# Shaping an antibody against a helix-turn-helix protein

The target is an HTH cro/C1-type domain-containing protein from Pseudomonadota, possibly just one domain of it. The site spans several helices and adjoining loops, mixing hydrophobic, polar and charged side chains.

Target sequence: MSGGNVYADIGVPDAEEMLLKAQLASRIADMIQGKGLTQSQAAELLGIPQPKLSLMLRGQFRGISEAKMLECLARLGRDVQIVIGPEHAGTGNIMVVQGGAL

Starting antibody Fv: VH: EVQLVQSGAEVKKPGSSVKVSCKASGGSSSSYVFSWVRQAPGQGLEWMGGYFQFRGKANYAQKFQGRVTITADESTSTAYMELSSLRSEDTAVYYCARQFYLETADSPGNLRLEDYWGQGTLVTVSS VL: DIQMTQSPSSLSASVGDRVTITCRASQSIADLLNWYQQKPGKAPKLLIYDASNLQSGVPSRFSGSGSGTDFTLTISSLQPEDFATYYCQQTDIGIYTFGQGTKLEIK

Modelled complex:
């Protein structure tokens, strides 16, 4: 039975960080595809080398910081808001949510 | 080392559906792509679609959009391809393939592509 | 989808010959191109990844070059086991595409 984090299920180190990066990378991929950008156009817009973009979009993003991925979303024209939610007893969650009604 | 084992050959009637499975055994700690590739008798290779693990979803070649569904069960390391509304021209060998990059031990930061293929599954569509 | 045009579609050659196969993409794919070898009844075997990187266990007589839209696979001195069909595959964002294949035959 899966625990809801595919990286934890397959034993990848830093599974929570990897899941967050995967969510960000997936949003970046969606925006590139939705804008009809070629790989060359996307790399230029994002300010990263085309091989690095290719690796990210094939699931190899351990070496790319969350900060860089947030920057990529902003360069693609996406507002990124960081919302600090209610206090919890214990460790809080960090996640990517769909914007709008929050 | 990864080994991919596919489900057995199938004979189907036109208009029906087929679902082929592909189970991976052996370890990988990298994010992967499962591709489904078919080859009709005497024809070339044709990429149908692929499941991109980090997105948790599949992309499809335009030719197959709307007829193919590719899914994965991460807990069993098994990918599936379902092709609906079968026609005689869908008779082919269907391959699964798994790709992922590994960082080489002697050159940190350099990545080597790992590429594994299943044995193929013959699907025959005939009346 | 990005189209890959491979040429020639077939060719005959002798052991020891230098063989060149080309592949052209309908738009730039940077270096995101793989070369595969396939023998009858077998799954494809990766030879070259990302345009020019030789896969482990593949003989050094195989080499790949190119970037952007034009790519070349070269076999420097053809051996009897090299008679097979060769495919290029682009792996740019999200949708992969194979070329039509090149059948390499011994005369």
């Amino acid at each position: 039975m899966s625990g809801g984090n595919v990286y934890a299920d397959i034993g990848v180190p830093d599974a929570e960080e990897m899941l967050l990066k995967a969510q960000l990378a997936s949003r970046i991929a969606d925006m590139i595809q939705g804008k009809g950008l070629t790989q060359s156009q996307a790399a230029e817009l994002l300010g990263i080398p085309q091989p690095k973009l290719s690796l990210m979009l094939r699931g190899q993003f351990r070496g790319i910081s969350e900060a860089k991925m947030l920057e990529c979303l902003a360069r693609l024209g996406r507002d990124v808001q960081i919302v600090i939610g209610p206090e919890h007893a214990g460790t809080g969650n960090i996640m990517v949510v769909q914007g709008g009604a929050l | 080392e990864v080994q991919l084992v596919q489900s057995g050959a199938e004979v189907k009637k036109p208009g029906s559906s087929v679902k082929v499975s592909c189970k991976a055994s052996g370890g990988s700690s990298s994010s992967y792509v499962f591709s489904w590739v078919r080859q009709a008798p005497g024809q070339g290779l044709e990429w149908m679609g692929g499941y991109f693990q980090f997105r948790g979803k599949a992309n499809y070649a335009q030719k197959f959009q709307g007829r193919v569904t590719i899914t994965a069960d991460e807990s069993t390391s098994t990918a599936y391809m379902e092709l609906s509304s079968l026609r005689s021209e869908d008779t082919a060998v269907y391959y699964c393939a798994r790709q992922f990059y590994l960082e080489t031990a002697d050159s940190p930061g350099n990545l080597r592509l790992e590429d594994y293929w299943g044995q193929g599954t013959l699907v025959t569509v005939s009346s | 989808d990005i189209q890959m045009t491979q040429s020639p579609s077939s060719l005959s050659a002798s052991v020891g010959d230098r063989v060149t196969i080309t592949c052209r993409a309908s738009q730039s794919i940077a270096d995101l191109l793989n070369w595969y070898q396939q023998k009858p009844g077998k799954a494809p075997k990766l030879l070259i990844y990302d345009a020019s990187n030789l896969q482990s266990g593949v003989p050094s007589r195989f080499s790949g070059s190119g970037s952007g839209t034009d790519f070349t696979l070269t076999i420097s001195s053809l051996q009897p086991e090299d008679f097979a069909t060769y495919y290029c595959q682009q792996t740019d964002i999200g949708i992969y595409t194979f070329g039509q294949g090149t059948k390499l035959e011994i005369k």

Numbering runs sequentially along each chain, and antibody residues are marked heavy or light. All structures and outcomes here come from prediction, not measurement.

## Design 1

Q: What follows from changing heavy S to V at position 29, heavy R to S at position 55 and light D to K at position 50?

A: The modelled interaction gets weaker than in the starting design. Originally, heavy S29 grazes target V12, while heavy R55 and light D50 form salt bridges with target D30 and R58, respectively. The variant cannot be placed reliably, but removing one bridging charge and reversing the other is a plausible cause.

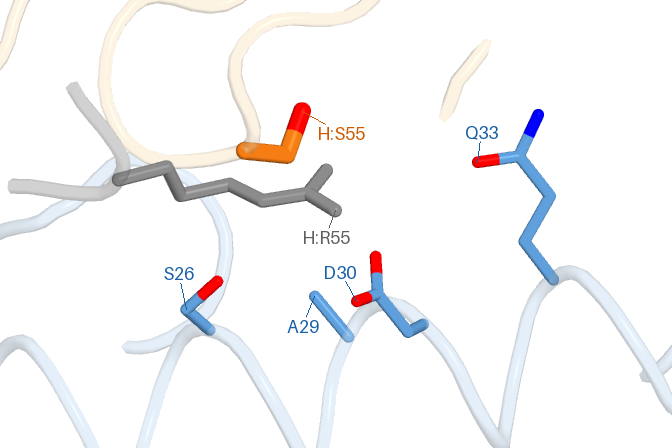
Heavy R to S at position 55, with the old side chain gray, the new one orange and target S26, A29, D30 and Q33 blue. In every panel, a dashed line is a polar contact in that particular model; the text follows the consensus of the predictions, so the two can differ.

## Design 2

Q: How does the starting design respond to heavy F to Y at position 52 and heavy Y to R at position 101?

A: It underperforms in silico. Heavy F52 only brushes target L57, whereas heavy Y101 in CDR-H3 lies against target L55, R58 and Q60 and hydrogen-bonds to R58. The new contacts are uncertain, though arginine here might repel target R58.

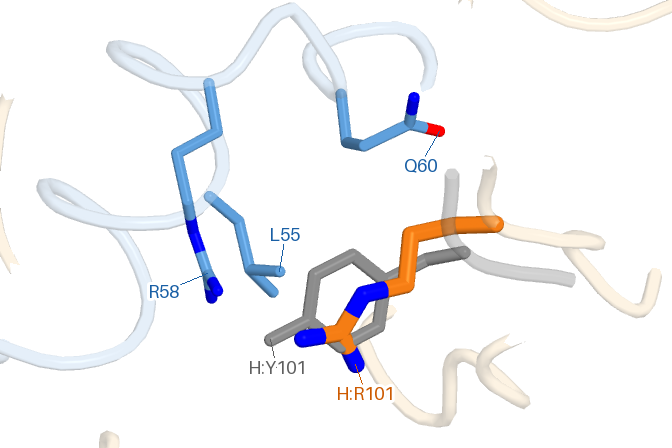
Heavy Y to R at position 101, near target L55, R58 and Q60.

## Design 3

Q: What about three heavy changes: S to D at position 29, V to P at position 33 and Y to W at position 101?

A: The combination is predicted to be deleterious. With no dependable structure, explanations are tentative. Tryptophan lacks the tyrosine hydroxyl and may crowd target R58, while proline could distort CDR-H1, where heavy S29 and V33 make only marginal contact.

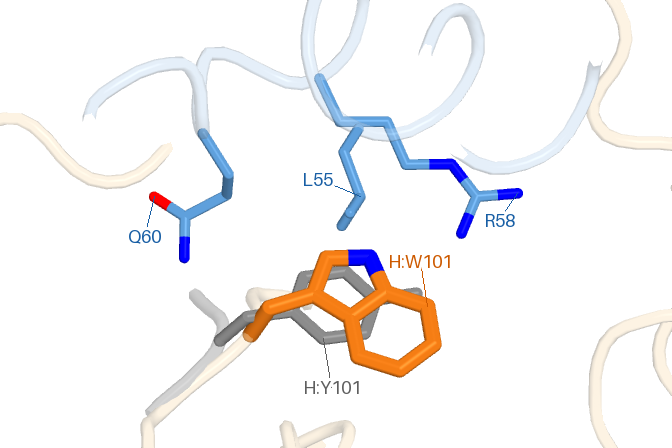
Heavy Y to W at position 101, beside target L55, R58 and Q60.

## Design 4

Q: What does light D to Y at position 92 do alone?

A: The modelled interface deteriorates. Light D92 in CDR-L3 rests against target Q39 and hydrogen-bonds to it. The ring's placement is unresolved, but it may fit poorly where a small acid serves.

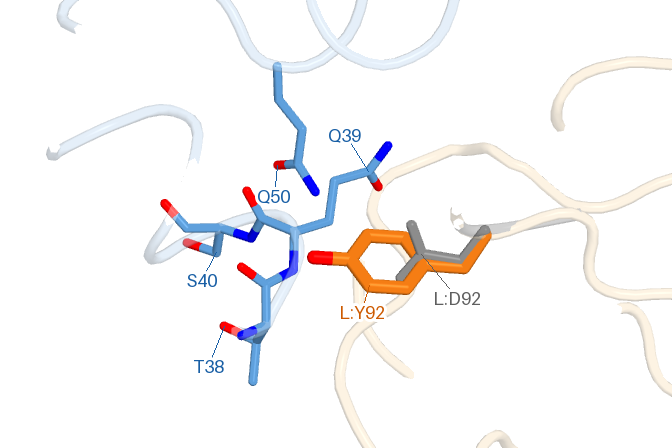
Light D to Y at position 92, overlaid on the earlier pose near target T38, Q39, S40 and Q50.

## Design 5

Q: And light D to L at position 92?

A: This design is less likely to bind than the running best, by the model. No trustworthy pose emerges, but leucine's side chain cannot replace the hydrogen bond to target Q39.

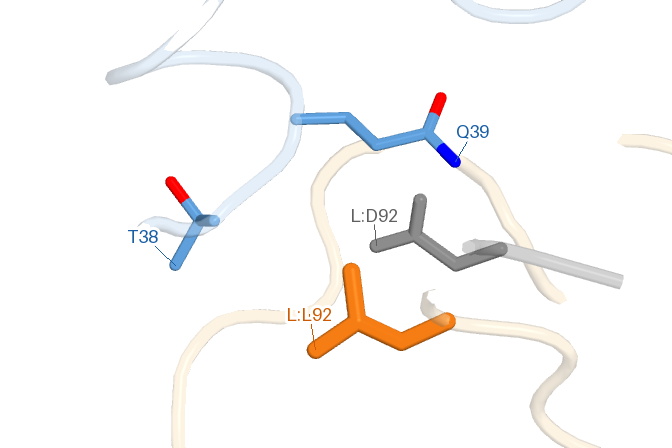
Light D to L at position 92, with target T38 and Q39.

## Design 6

Q: How does light D to R at position 92 fare?

A: It underperforms in silico. Its contacts are unknown, but arginine is long and positive, so polarity alone seems insufficient beside target Q39.

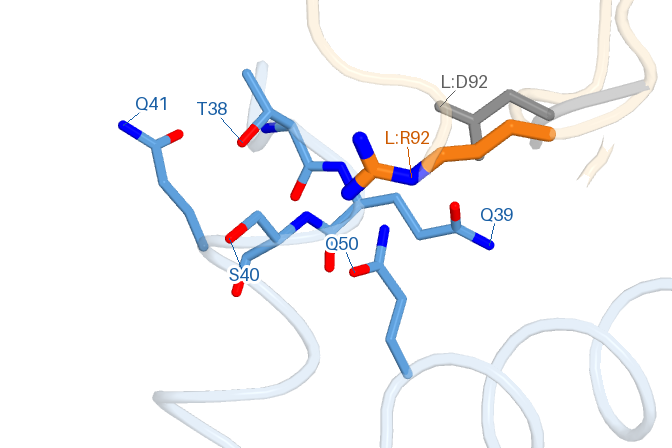
Light D to R at position 92, superimposed on the earlier pose by target T38, Q39, S40, Q41 and Q50.

## Design 7

Q: What if heavy S to R at position 30 and heavy S to V at position 31 join light D to S at position 92?

A: The modelled interaction weakens. Beforehand, heavy S30 has no stable partner, heavy S31 touches target G59 and light D92 bonds to target Q39. Losing the aspartate may matter, but the new arrangement is uncertain and the effects cannot be separated.

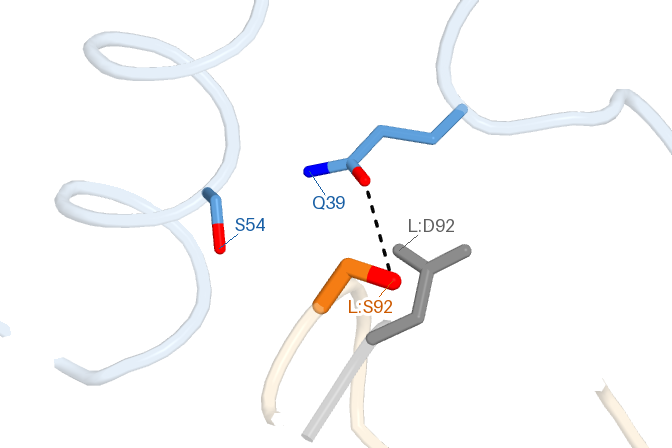
Light D to S at position 92, near target Q39 and S54.

## Design 8

Q: What comes of heavy F to L at position 54 with light L to Y at position 32?

A: The pair is predicted to be deleterious. Heavy F54 in CDR-H2 nestles among target A22, A25, L57, R58, G59 and F61, and light L32 meets target Q39 and S54. Leucine may underfill the first patch or tyrosine crowd the second; no reliable pose settles which.

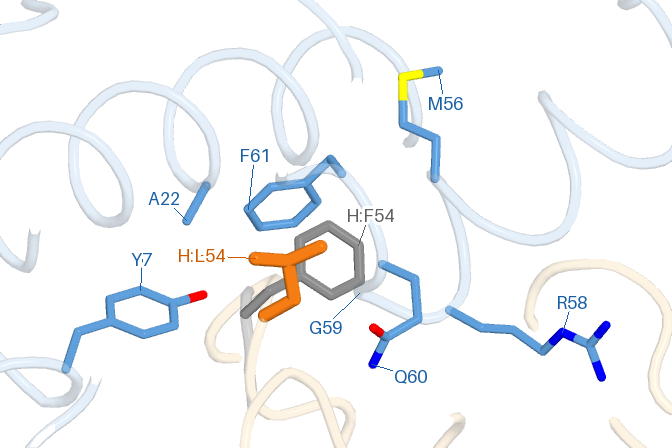
Heavy F to L at position 54, overlaid on the earlier pose near target A22, R58, G59 and F61.

## Design 9

Q: What does heavy S to N at position 31 do alone?

A: The modelled interface improves, and this becomes the running best. Where serine touches only target G59, asparagine also lies against target Y7 and F61, hydrogen-bonding to Y7 and the G59 backbone. Its amide appears to have the reach to link both. Elsewhere, heavy L111 gains contact with target Q60.

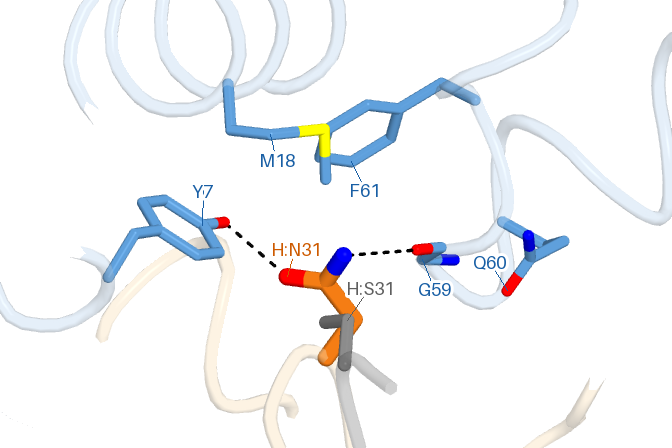
Heavy S to N at position 31, among target Y7, M18, G59, Q60 and F61.

## Design 10

Q: With heavy N31 carried forward, what is the effect of light D to N at position 92?

A: The modelled interaction gets much weaker. Asparagine nearly matches aspartate in shape, which suggests that the charge matters. The original hydrogen bond to neutral target Q39 does not explain this, and the variant's contacts are unresolved.

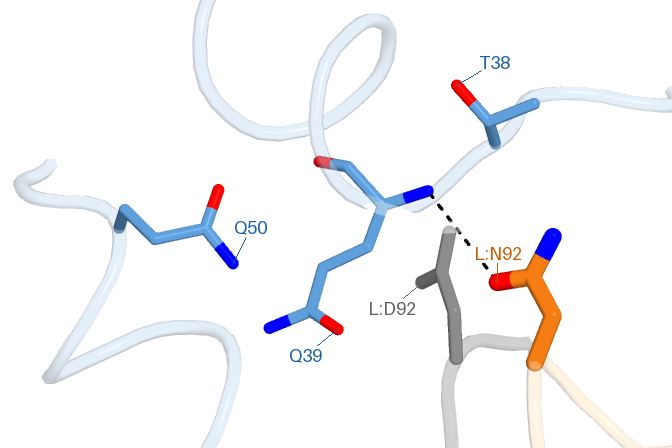
Light D to N at position 92, beside target T38, Q39 and Q50.

## Design 11

Q: How about heavy S to F at position 30, heavy Y to S at position 101 and light L to A at position 32?

A: The design is far less likely to bind, by the model. In the running best, heavy S30 touches target Y7, heavy Y101 engages target R58 and Q60, and light L32 meets target S54. Without a credible pose, we can only infer that two truncations lose packing while phenylalanine may add crowding.

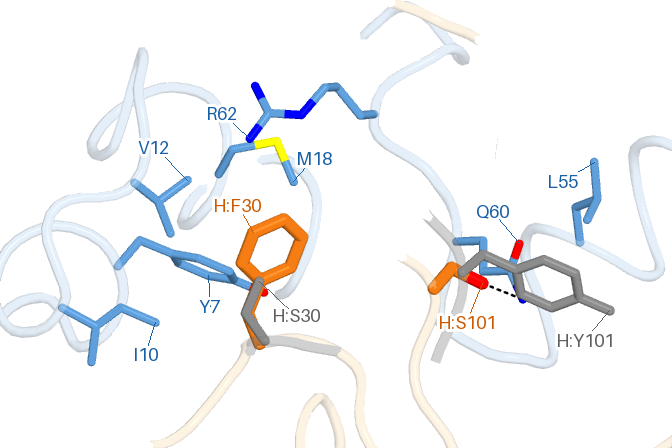
Heavy S to F at position 30 and Y to S at position 101, with target Y7, I10, L55 and Q60.

## Design 12

Q: What happens with heavy N to Q at position 31?

A: The modelled interface deteriorates sharply. Glutamine keeps the amide but adds a methylene. Its placement is uncertain, yet the extra length probably spoils the hydrogen bonds to target Y7 and the G59 backbone.

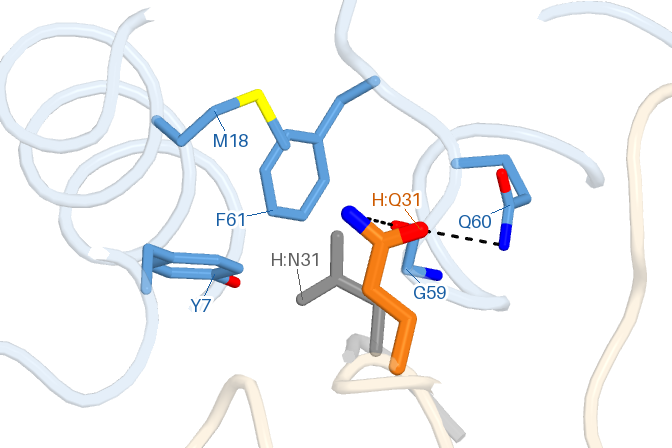
Heavy N to Q at position 31, among target Y7, M18, G59, Q60 and F61.

## Design 13

Q: Where do heavy S to D at position 30, heavy K to R at position 57 and light D to S at position 92 lead?

A: The set is predicted to be strongly deleterious. It puts a charge near target Y7, reshapes a salt-bridge partner of target D30 and removes the acid beside target Q39. The last is a reasonable suspect given earlier designs, but no firm structure confirms it.

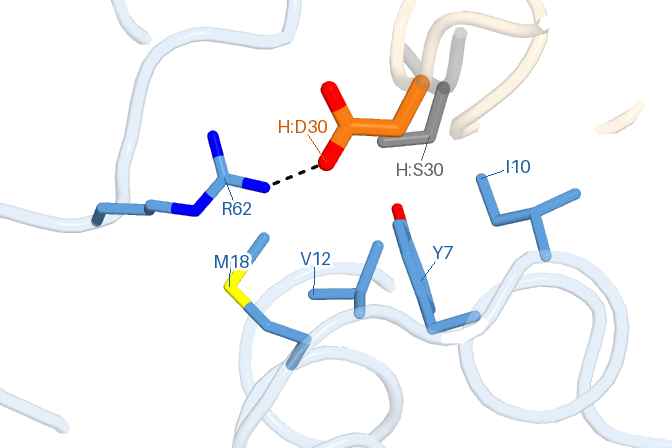
Heavy S to D at position 30, near target Y7, I10, V12, M18 and R62.

## Design 14

Q: What results from heavy F to L at position 54, light D to E at position 50 and light D to S at position 92?

A: The design underperforms by a wide margin in silico. It gives up the ring against target F61 and the aspartate beside target Q39, while lengthening the acid paired with target R58. Any of these could contribute, and the new contacts cannot be assigned.

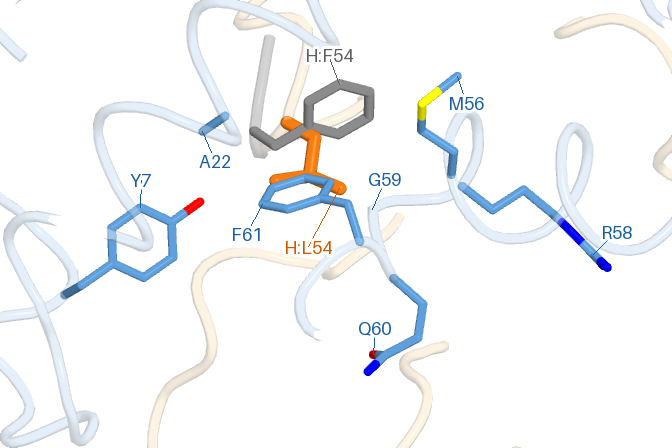
Heavy F to L at position 54, superimposed on the earlier pose by target A22, R58, G59 and F61.

## Design 15

Q: What do heavy S to D at position 28 and light I to D at position 93 do together?

A: The modelled interaction gets stronger, and both changes are kept. Heavy D28 touches target I10 as serine does, while light position 93 shifts from target T38 to Q39.

Target R58 gains packing from heavy F52 and a hydrogen bond from heavy Q99, but loses its bond to heavy Y101. The light S28 backbone now bonds to target Q50, whereas heavy R55 releases target Q33 and heavy L111 leaves target L55. The benefit may lie in this wider resettling, and neither change can claim it alone.

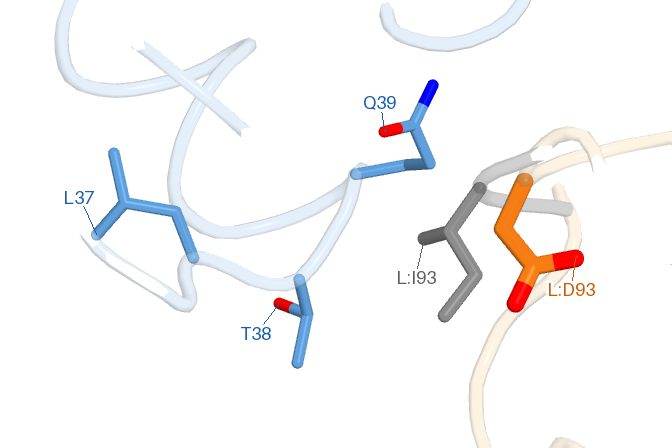
Light I to D at position 93, beside target L37, T38 and Q39.

## Design 16

Q: What follows from heavy F to Y at position 54, heavy E to D at position 103 and light G to S at position 94?

A: The design outperforms the running best in silico, and all three changes stay. Heavy Y54 preserves the ring's packing and adds a hydrogen bond to the target L57 backbone. Heavy D103 touches and hydrogen-bonds to target Q60, whereas glutamate has no lasting partner. Light position 94 lacks a consistent contact either way.

Heavy V33 now meets target R58, heavy R55 bonds to target S26, and heavy Y101 takes back the target R58 bond from heavy Q99. Light D93 leaves target Q39. The added hydrogen bonds plausibly help, though no change is tested alone.

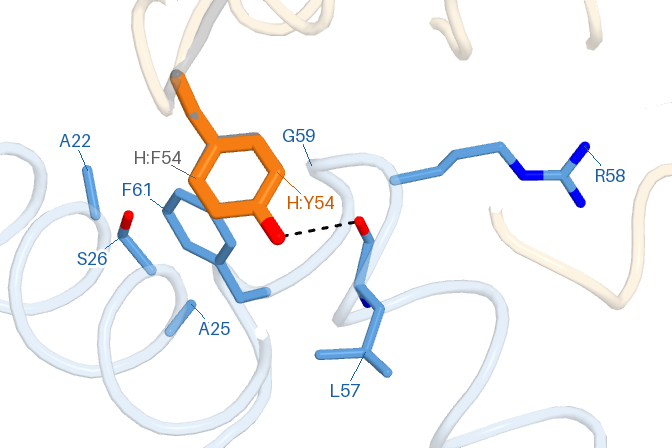
Heavy F to Y at position 54, among target A22, A25, S26, L57, R58, G59 and F61.

## The resulting antibody

Design 16 is the best overall and, by the model, far more likely to bind than the start. It carries heavy D28, N31, Y54 and D103 with light D93 and S94.

Final sequences: VH: EVQLVQSGAEVKKPGSSVKVSCKASGGDSSNYVFSWVRQAPGQGLEWMGGYFQYRGKANYAQKFQGRVTITADESTSTAYMELSSLRSEDTAVYYCARQFYLDTADSPGNLRLEDYWGQGTLVTVSS VL: DIQMTQSPSSLSASVGDRVTITCRASQSIADLLNWYQQKPGKAPKLLIYDASNLQSGVPSRFSGSGSGTDFTLTISSLQPEDFATYYCQQTDDSIYTFGQGTKLEIK

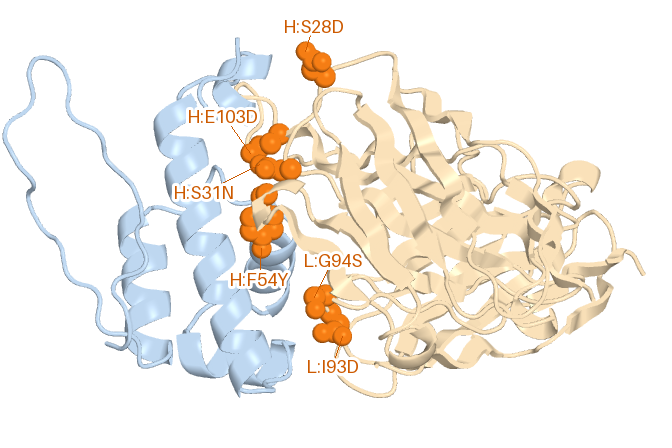
The whole final complex, with the target pale blue, the antibody pale orange and side chains that differ from the start as orange spheres.

## What this target wants

The predictions most clearly favor asparagine at heavy 31, linking target Y7 and G59, and aspartate at light 92, which finally engages target Q39, Q50 and S54.

On the less direct evidence of combined changes, they favor tyrosines at heavy 54 and 101 around target L57 to F61, and a short acid at heavy 103 beside target Q60. They also favor complementary charges: heavy R55 and K57 facing target D30, and light D50 facing target R58.

They argue against lengthening the heavy 31 amide or replacing light D92, even with asparagine. More tentatively, they discourage removing the central aromatic rings or breaking the salt bridges.